An isoleucine on a β-strand was the pivot of this site, because two separate loops of the binder met it. The target was Rof, a gammaproteobacterial transcriptional antiterminator known for inhibiting the termination factor Rho, and the binder was a nanobody. None of this was taken to the bench: the structures are models, and each effect on binding is a model's prediction.

Target, Rof: MTDRPDNDDYRPISCERYAELELHIMHARRLRVAWRTPQGQHIDTLIPEDLHTRDGAEYLVARNRLGEAFIIRLDQLQRFRPL
Starting nanobody: QVQLVESGGGLVQAGGSLRLSCAVSGRISSGGALGWFRQAPGKEREFVATIVMMFDLTLYADSVKGRFTISRDTAKNMVFLQMNSLKIEDTALYYCAVLNPDSGTLVVSAKRAGYWGQGTQVTVSS

Structure prediction before any mutation:
């Protein structure tokens, strides 16, 4: 028996934004990323590494310059832009 | 609520191999990660390897990629770290840890670990 995240409130991002993330992953571009969780607003400079889908939701896997890995649900992303 | 017990450390010559084990008791969120961290004398704990359980995704520190392999046996509730091609700079106290997501974001860093084991010493000699 596993404890699974409840993603019933997930709303997919646009196909255009998803494709932008795929290109940034392919080119290993550094991104300025802003995202929001119930705890508040977050911003960091991340290199995106992969996209995963699980239990009806999509996630970004990325790392900051300190080597910390971030797993962010895509509908929590507010902005991302290449540097 | 969660207990972690590491084993398998020891003294090994450079170029050699060791396999570390971590017995996990208690319940771990499927949205979390199990990982290995290490602390050399006079340094802070640093990330080594993790399994992000939601995707069975393994992630490694750059310094150990290609040499170390993390795995788990879910039935036995165990996590392993196979360490090959050991170098003197791999000498450290190795810790098993549980990382839980913080409001839906999982951050794989020593600062975000919720539970730690006591550690097992790995010493690599020339």
């Amino acid at each position: 028996m596993t404890d699974r995240p409840d993603n019933d409130d997930y709303r997919p991002i646009s196909c255009e934004r998803y494709a932008e993330l795929e290109l940034h992953i392919m080119h290993a571009r550094r991104l300025r990323v802003a995202w929001r969780t119930p705890q508040g607003q977050h911003i960091d400079t991340l290199i995106p590494e992969d996209l995963h889908t699980r239990d009806g939701a999509e996630y970004l896997v990325a790392r900051n310059r300190l080597g910390e890995a971030f797993i962010i649900r895509l509908d929590q992303l507010q902005r991302f832009r290449p540097l | 609520q969660v207990q972690l017990v590491e084993s398998g450390g020891g003294l090994v010559q450079a170029g050699g191999s060791l396999r570390l084990s971590c017995a996990v008791s208690g319940r771990i969120s499927s949205g979390g990660a199990l990982g290995w961290f290490r602390q050399a004398p006079g340094k802070e704990r640093e990330f080594v390897a993790t399994i992000v359980m939601m995707f069975d995704l393994t992630l490694y520190a750059d310094s150990v990629k290609g040499r170390f392999t993390i795995s788990r046996d879910t039935a036995k509730n165990m996590v392993f770290l196979q360490m090959n091609s050991l170098k003197i700079e791999d000498t450290a106290l190795y810790y098993c840890a549980v990382l839980n997501p913080d409001s839906g974001t999982l951050v794989v860093s020593a600062k975000r670990a919720g539970y730690w084991g006591q550690g097992t010493q790995v010493t690599v000699s020339s």

Both chains are numbered sequentially from their first residue. The isoleucine was target Ile71, in a strand running through target Glu68, Ala69, Phe70, Ile72 and Arg73. In the starting model, binder CDR3 lay along this strand: Leu106 and Val108 paired backbone to backbone with target Ile71 and Ala69, while Val107 packed against target Phe70. Binder CDR2 covered the neighboring patch of target His52, Arg54 and Tyr59, with Phe55 reaching Ile71 as well. Below, each variant is compared with the parent sequence, meaning the best design up to that point.

The first variant carried L106W in CDR3. Leu106 packed on target Ile71 and held a backbone hydrogen bond to it. Computed binding went down plainly. Trp106 kept both interactions and added packing on target Tyr59, but nearby Thr105 lost its hydrogen bond to target Trp35, and Ser103 moved from packing on target Gln39 to packing on Pro38. The cost of accommodating the larger ring may have outweighed the extra aromatic contact. The starting design remained the parent sequence.

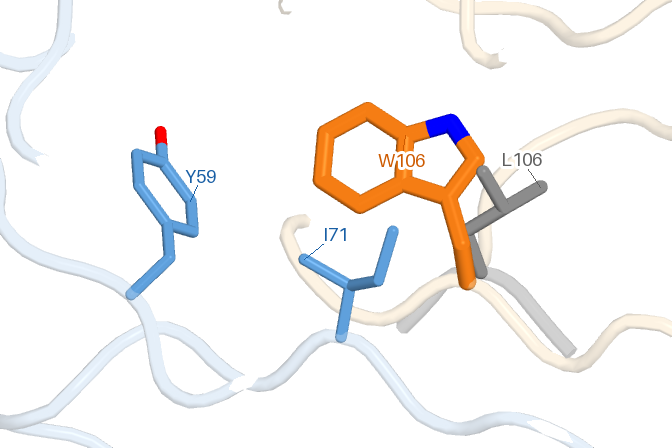
L106W in CDR3, with target residues Tyr59 and Ile71; the old side chain is gray, the new one orange and the target's residues blue. These views use one predicted model apiece and draw its polar contacts as dashes; the text follows the consensus of the predictions, so the two can differ.

Next came F55L in CDR2. Phe55 packed on target His52, Arg54, Tyr59 and Ile71. The variant outperformed the parent sequence in silico by a clear margin, and Leu55 was carried forward. The smaller side chain still packed on His52, Arg54 and Tyr59 but no longer on Ile71, and the backbone hydrogen bond from binder Met54 to target Arg54 also disappeared. The model thus preferred a design with fewer listed contacts, and those contacts don't explain why.

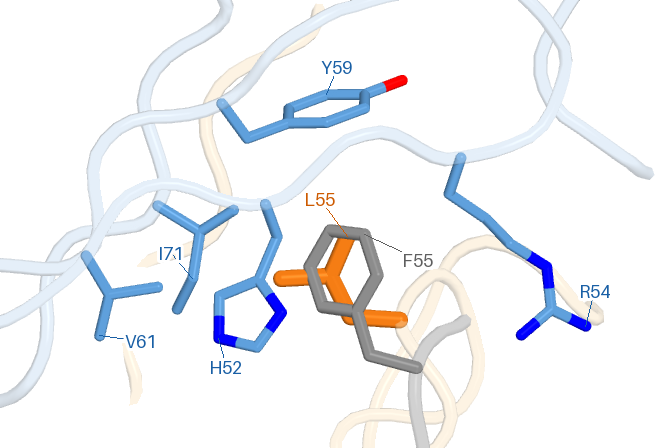
F55L in CDR2, with target residues His52, Arg54, Tyr59, Val61 and Ile71.

The S103D/V107F variant changed two CDR3 positions. Ser103 made only light contact with target Thr37 and Gln39, while Val107 packed on target Phe70. Together the substitutions were expected to reduce affinity severely, and the parent sequence stood. The model could not place this complex with confidence, so no new contacts can be described. The bulk of Phe107 may have been hard to fit beside Phe70, but the pair was tested together and the fault can't be assigned.

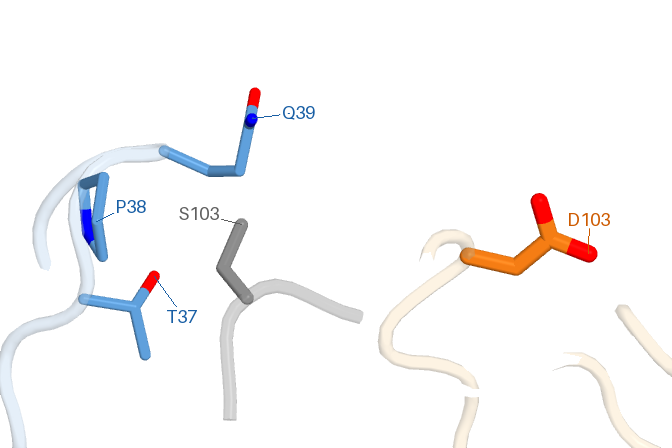
S103D, laid onto the earlier design's pose, with target residues Thr37, Pro38 and Gln39.

V52A/L59E altered two residues of CDR2. Val52 lightly touched target Ile71, and Leu59 lightly touched target Arg63 and Ala69. Computed binding fell a long way, so neither substitution was retained. Again the model gave no reliable placement. An acidic side chain is a poor match for the apolar part of this surface, which may have mattered more than any attraction to Arg63. The loss of volume at position 52 could also have contributed.

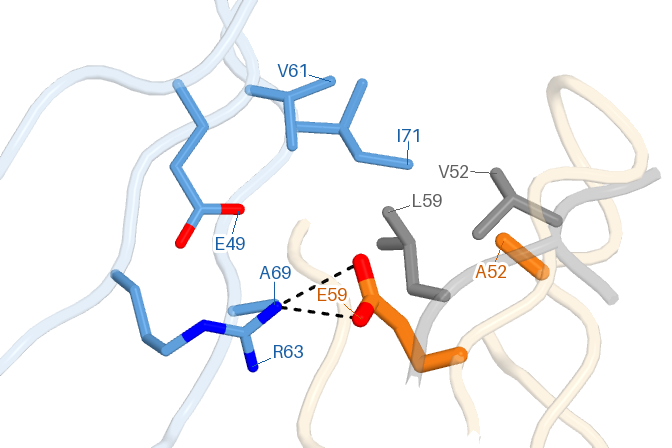
L59E and V52A in CDR2, with target residues Glu49, Val61, Arg63, Ala69 and Ile71.

In S30R/G104P, one substitution fell in CDR1 and the other in CDR3. Ser30 had no lasting contact with the target in the parent sequence, and Gly104 only brushed target Gln76. The variant underperformed in silico by a large margin, leaving the parent sequence unchanged. Its docked position was too uncertain to interpret. Proline is much more rigid than glycine, which may have disturbed the CDR3 loop, though the contribution of Arg30 was not separated.

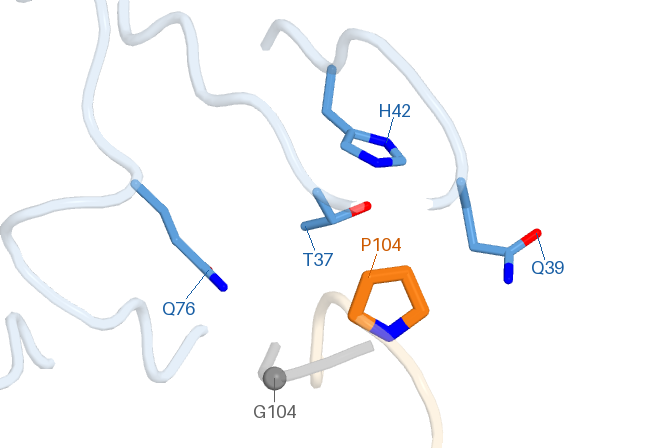
G104P, laid onto the earlier design's pose, with target residues Thr37, Gln39, His42 and Gln76.

V107Y tested position 107 alone. Val107 packed on target Phe70, in the middle of the CDR3 segment that followed the target strand. This substitution was expected to reduce affinity sharply, and valine stayed. No trustworthy arrangement of the complex emerged. Tyrosine is far larger than valine, so a lack of room is a reasonable inference. The result makes Phe107 a more plausible culprit in the earlier double variant, without proving it.

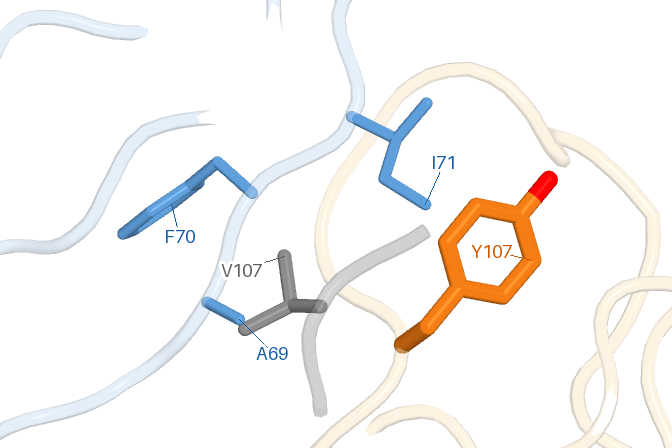
V107Y in CDR3, with target residues Ala69, Phe70 and Ile71.

R27F replaced a CDR1 residue at the edge of the interface. Arg27 had no persistent contact with the target. Computed binding went down, plainly but not drastically, and arginine was kept. Phe27 made just a slight contact with target Asp3. An apolar ring gains little beside an acidic residue, which may be part of the reason.

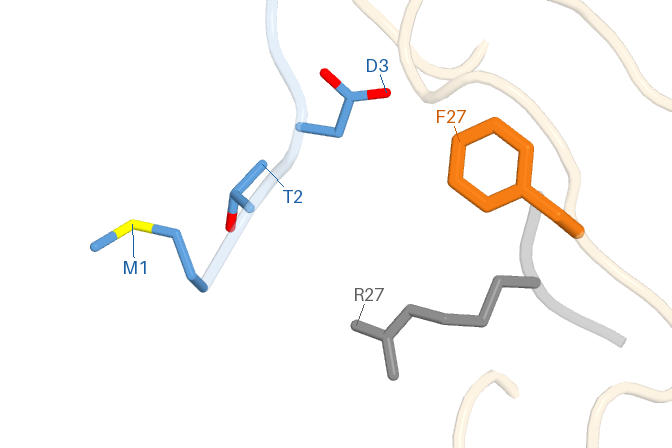
R27F in CDR1, with target residues Met1, Thr2 and Asp3.

D56R/T105V combined a CDR2 substitution with one in CDR3. Asp56 touched target Arg54 lightly, and Thr105 hydrogen-bonded to target Trp35. The variant was expected to enhance affinity by a clear step, and both changes entered the parent sequence. Val105 exchanged the hydrogen bond for packing on target Trp35 and Ile72, while Gly104 gained a backbone-to-backbone hydrogen bond with target Arg73. Arg56 packed along target Arg54 despite their like charges. Valine's apolar side chain suits Trp35 and Ile72, a likely source of benefit, but the two substitutions were never scored apart.

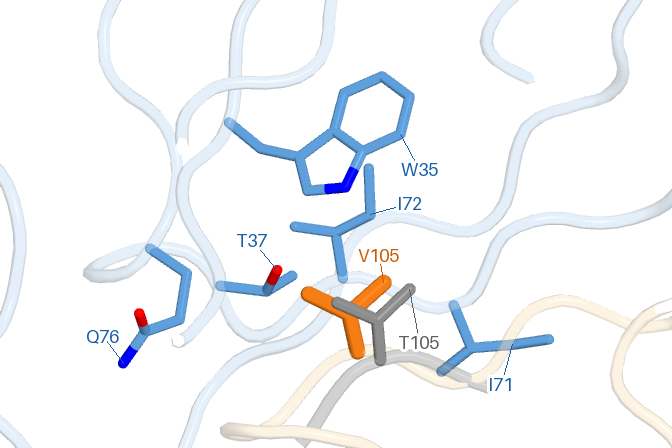
T105V in CDR3, with target residues Trp35, Thr37, Ile71, Ile72 and Gln76.

L106N returned to the residue facing target Ile71. Leu106 still packed there and still paired with its backbone. Computed binding dropped heavily, and leucine held its place. Asn106 preserved both interactions on paper, but around it Ser103 lost its packing on target Pro38, Gly104 its backbone hydrogen bond to Arg73, and Val105 its packing on Ile72. A polar amide is a weaker partner than leucine for an isoleucine side chain, which probably contributed.

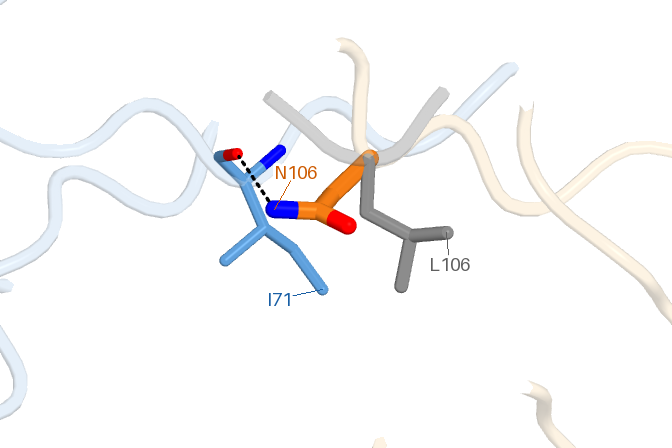
L106N in CDR3, with target residue Ile71.

L106W was then tested again, now in a parent sequence carrying Leu55, Arg56 and Val105. Leu106 had the same packing and backbone pairing with target Ile71 as before. This time the variant outperformed the parent sequence in silico by a large margin, and Trp106 was adopted. It packed on both Tyr59 and Ile71 of the target and kept the backbone hydrogen bond. In CDR2, Leu57 and Leu59 now packed on Ile71 too, and the backbone of Leu55 hydrogen-bonded to target His52, although Val52 lost its contact with Ile71. The broad aromatic ring probably helped by covering more apolar surface. The reversal from the first test shows that its value depended on the surrounding sequence, but not which of the three earlier substitutions made the difference.

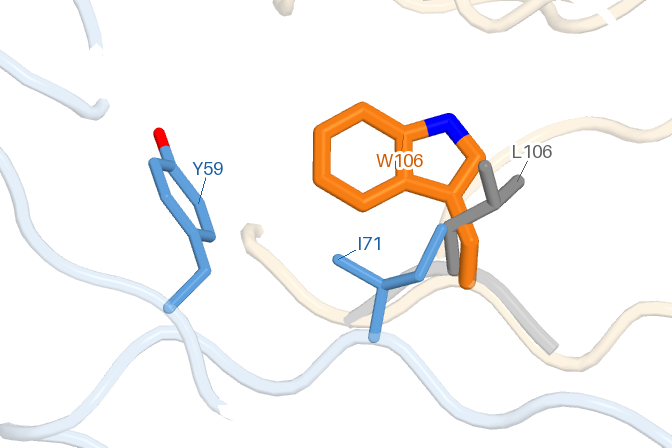
L106W in the later parent sequence, with target residues Tyr59 and Ile71.

W106M exchanged that tryptophan for a flexible, non-aromatic side chain. Trp106 packed on target Tyr59 and Ile71 and paired with the backbone of Ile71. The variant underperformed in silico by a wide margin, so tryptophan remained. Met106 kept the pairing and the packing on Ile71 but lost Tyr59. Nearby, Asp102 lost its hydrogen bond to target Thr37, while Ser103 gained one to Gln39. The missing aromatic contact with Tyr59 is the simplest explanation.

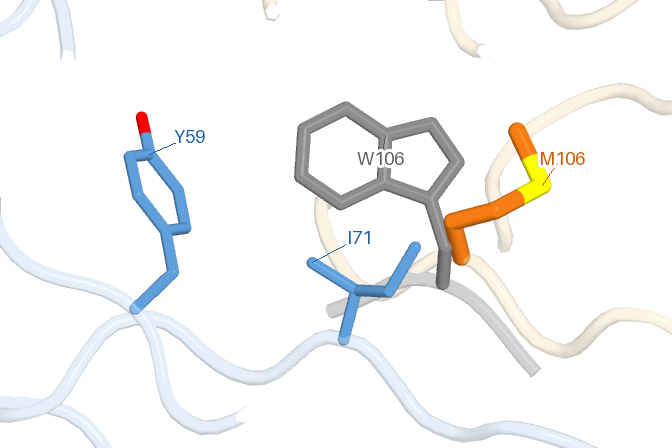
W106M in CDR3, with target residues Tyr59 and Ile71.

V107I made a modest increase in size at position 107. Val107 packed on target Phe70. Computed binding was essentially unchanged, and the parent sequence kept its valine. Ile107 packed on Phe70 in the same way. One additional carbon was apparently tolerated here, and it brought no predicted gain.

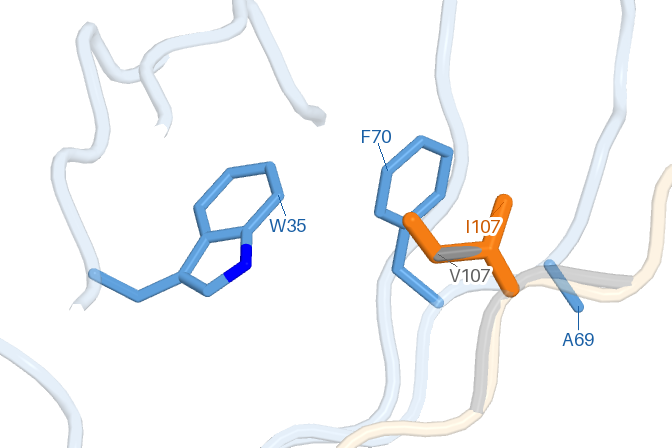
V107I in CDR3, with target residues Trp35, Ala69 and Phe70.

V108N placed a polar side chain farther along CDR3. Val108 packed on target Ala69 and formed a backbone-to-backbone hydrogen bond with it. The substitution was expected to cut affinity strongly, and it was dropped. The Asn108 side chain hydrogen-bonded to the backbone of target Gly67 and Ala69, but the whole pose shifted. In CDR2, Leu57 lost its packing on target Ile71 and Leu59 its packing on Val61. The new polar contacts apparently did not repay what was lost elsewhere.

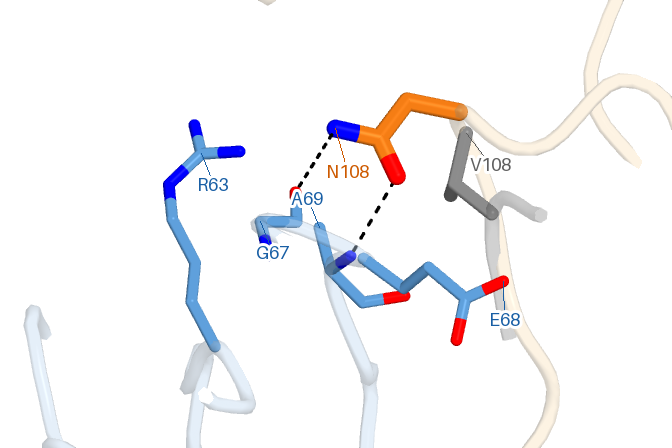
V108N in CDR3, with target residues Arg63, Gly67, Glu68 and Ala69.

L59W enlarged a CDR2 side chain. Leu59 packed on target Val61 and Ile71. Computed binding went down by a large amount, and leucine was retained. Trp59 hydrogen-bonded to target Glu49 and packed on Val61, Arg63 and Ala69, but it left Ile71. Arg56 also turned from packing on target Arg54 to a salt bridge with Asp55. The bulkier ring probably forced this part of CDR2 to rearrange, and the added contacts did not compensate.

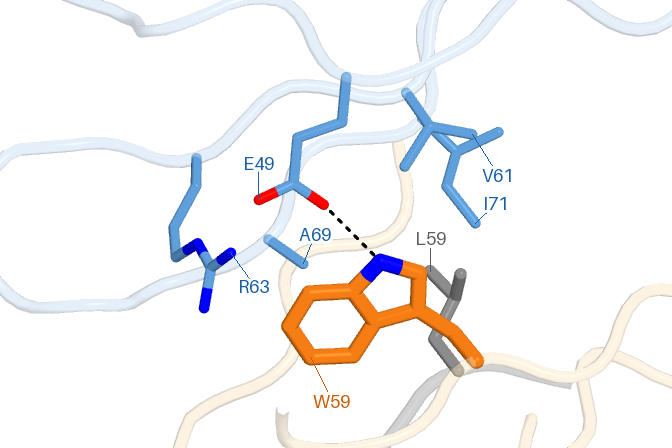
L59W in CDR2, with target residues Glu49, Val61, Arg63, Ala69 and Ile71.

R56E/L57H changed two adjacent CDR2 residues. Arg56 packed on target Arg54 despite the like charges, and Leu57 packed on target His52 and Ile71. The pair was expected to reduce affinity severely, and the parent sequence was left as it was. The model could not settle how the variant would sit on the target. Histidine is more polar than leucine and less suited to Ile71, a possible cause. Glu56 would have offered Arg54 an opposite charge, yet that did not rescue the pair.

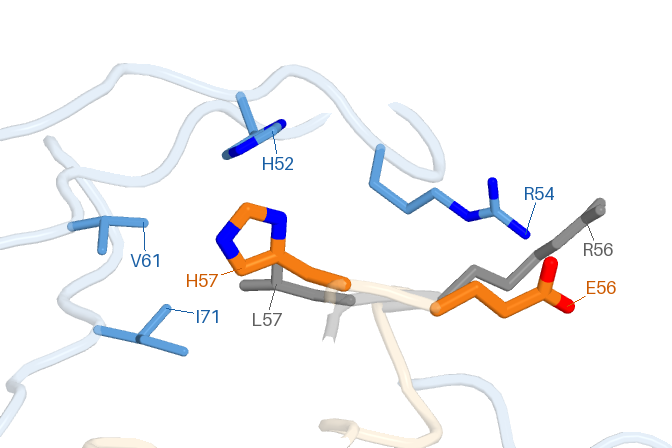
L57H and R56E in CDR2, with target residues His52, Arg54, Val61 and Ile71.

L59I kept position 59 aliphatic and altered only its shape. Leu59 packed on target Val61 and Ile71. The variant matched the parent sequence in silico, with no meaningful difference, and leucine stayed. Ile59 packed on target Ala69 and Ile71, giving up Val61. The two side chains are equal in size and similarly apolar, which fits the even result.

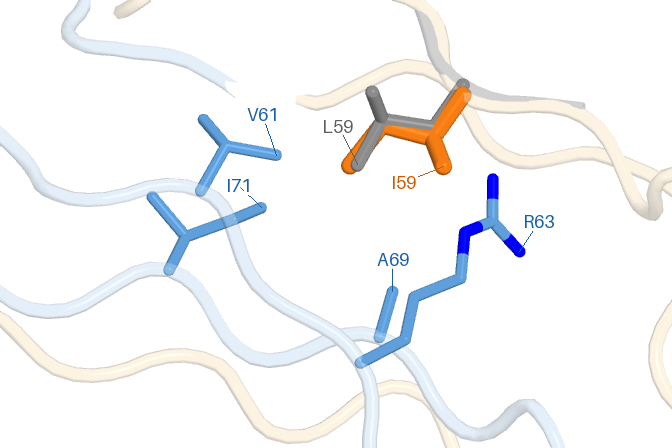
L59I in CDR2, with target residues Val61, Arg63, Ala69 and Ile71.

V105F put an aromatic ring in CDR3 beside the target's tryptophan. Val105 packed on target Trp35, Thr37 and Ile72. Computed binding fell steeply, and valine was kept. Phe105 held all three contacts and added His42, but neighboring Asp102 lost its hydrogen bond and packing with target Thr37, and Ser103 lost its hydrogen bond to Gln76. The larger ring may have pushed this stretch of the loop out of place.

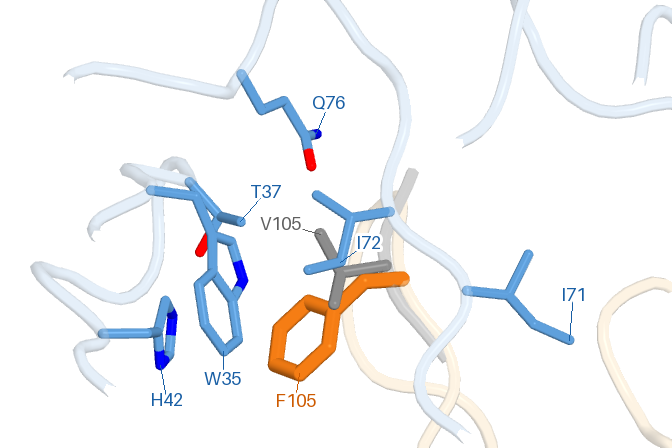
V105F in CDR3, with target residues Trp35, Thr37, His42, Ile71, Ile72 and Gln76.

The best design overall was therefore the one reached with the second test of L106W. It differed from the starting nanobody by F55L, D56R, T105V and L106W, and its computed binding was far stronger.

Best design: QVQLVESGGGLVQAGGSLRLSCAVSGRISSGGALGWFRQAPGKEREFVATIVMMLRLTLYADSVKGRFTISRDTAKNMVFLQMNSLKIEDTALYYCAVLNPDSGVWVVSAKRAGYWGQGTQVTVSS

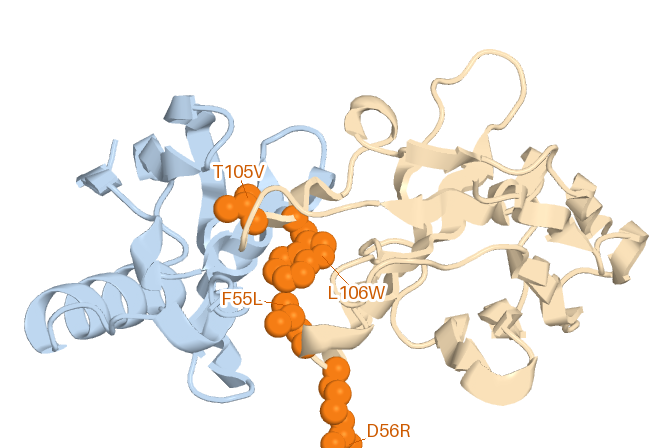
The whole complex, with the target pale blue, the binder pale orange and the side chains that differ from the start shown as orange spheres.

For this target, the predictions favor a binder whose CDR3 runs along the strand from Glu68 to Arg73 and whose CDR2 covers the patch around His52, Arg54, Tyr59 and Ile71. Binder position 106 carries the center. It wants a broad aromatic side chain that reaches both Tyr59 and Ile71, provided the surroundings allow it: tryptophan lost to leucine in the starting sequence and won clearly in the later one, where asparagine had already failed against leucine and methionine then failed against tryptophan.

On either side, the predictions favor compact apolar residues. Position 105 did well with valine against Trp35 and Ile72, although that change arrived together with D56R, and phenylalanine there was strongly unfavorable. Position 107, over Phe70, accepted valine or isoleucine but not tyrosine. Position 108 favored valine over asparagine beside Ala69, a warning that new hydrogen bonds don't guarantee a better interface.

In CDR2, leucine was preferred to phenylalanine at position 55, and position 59 took leucine or isoleucine equally well but not tryptophan. Leucine at 57 and arginine at 56 belong to the best design, but the evidence against histidine and glutamate there comes from a joint test. Similar doubt covers V52A with L59E, S30R with G104P, and S103D with V107F: each pair is best avoided, with the blame undivided. In CDR1, phenylalanine at 27 was a poorer choice than arginine. Taken together, the predictions advise against polar replacements at the apolar contacts of CDR3 and against extra bulk at positions 59, 105 and 107. They also suggest retesting a large residue such as Trp106 whenever its neighbors change.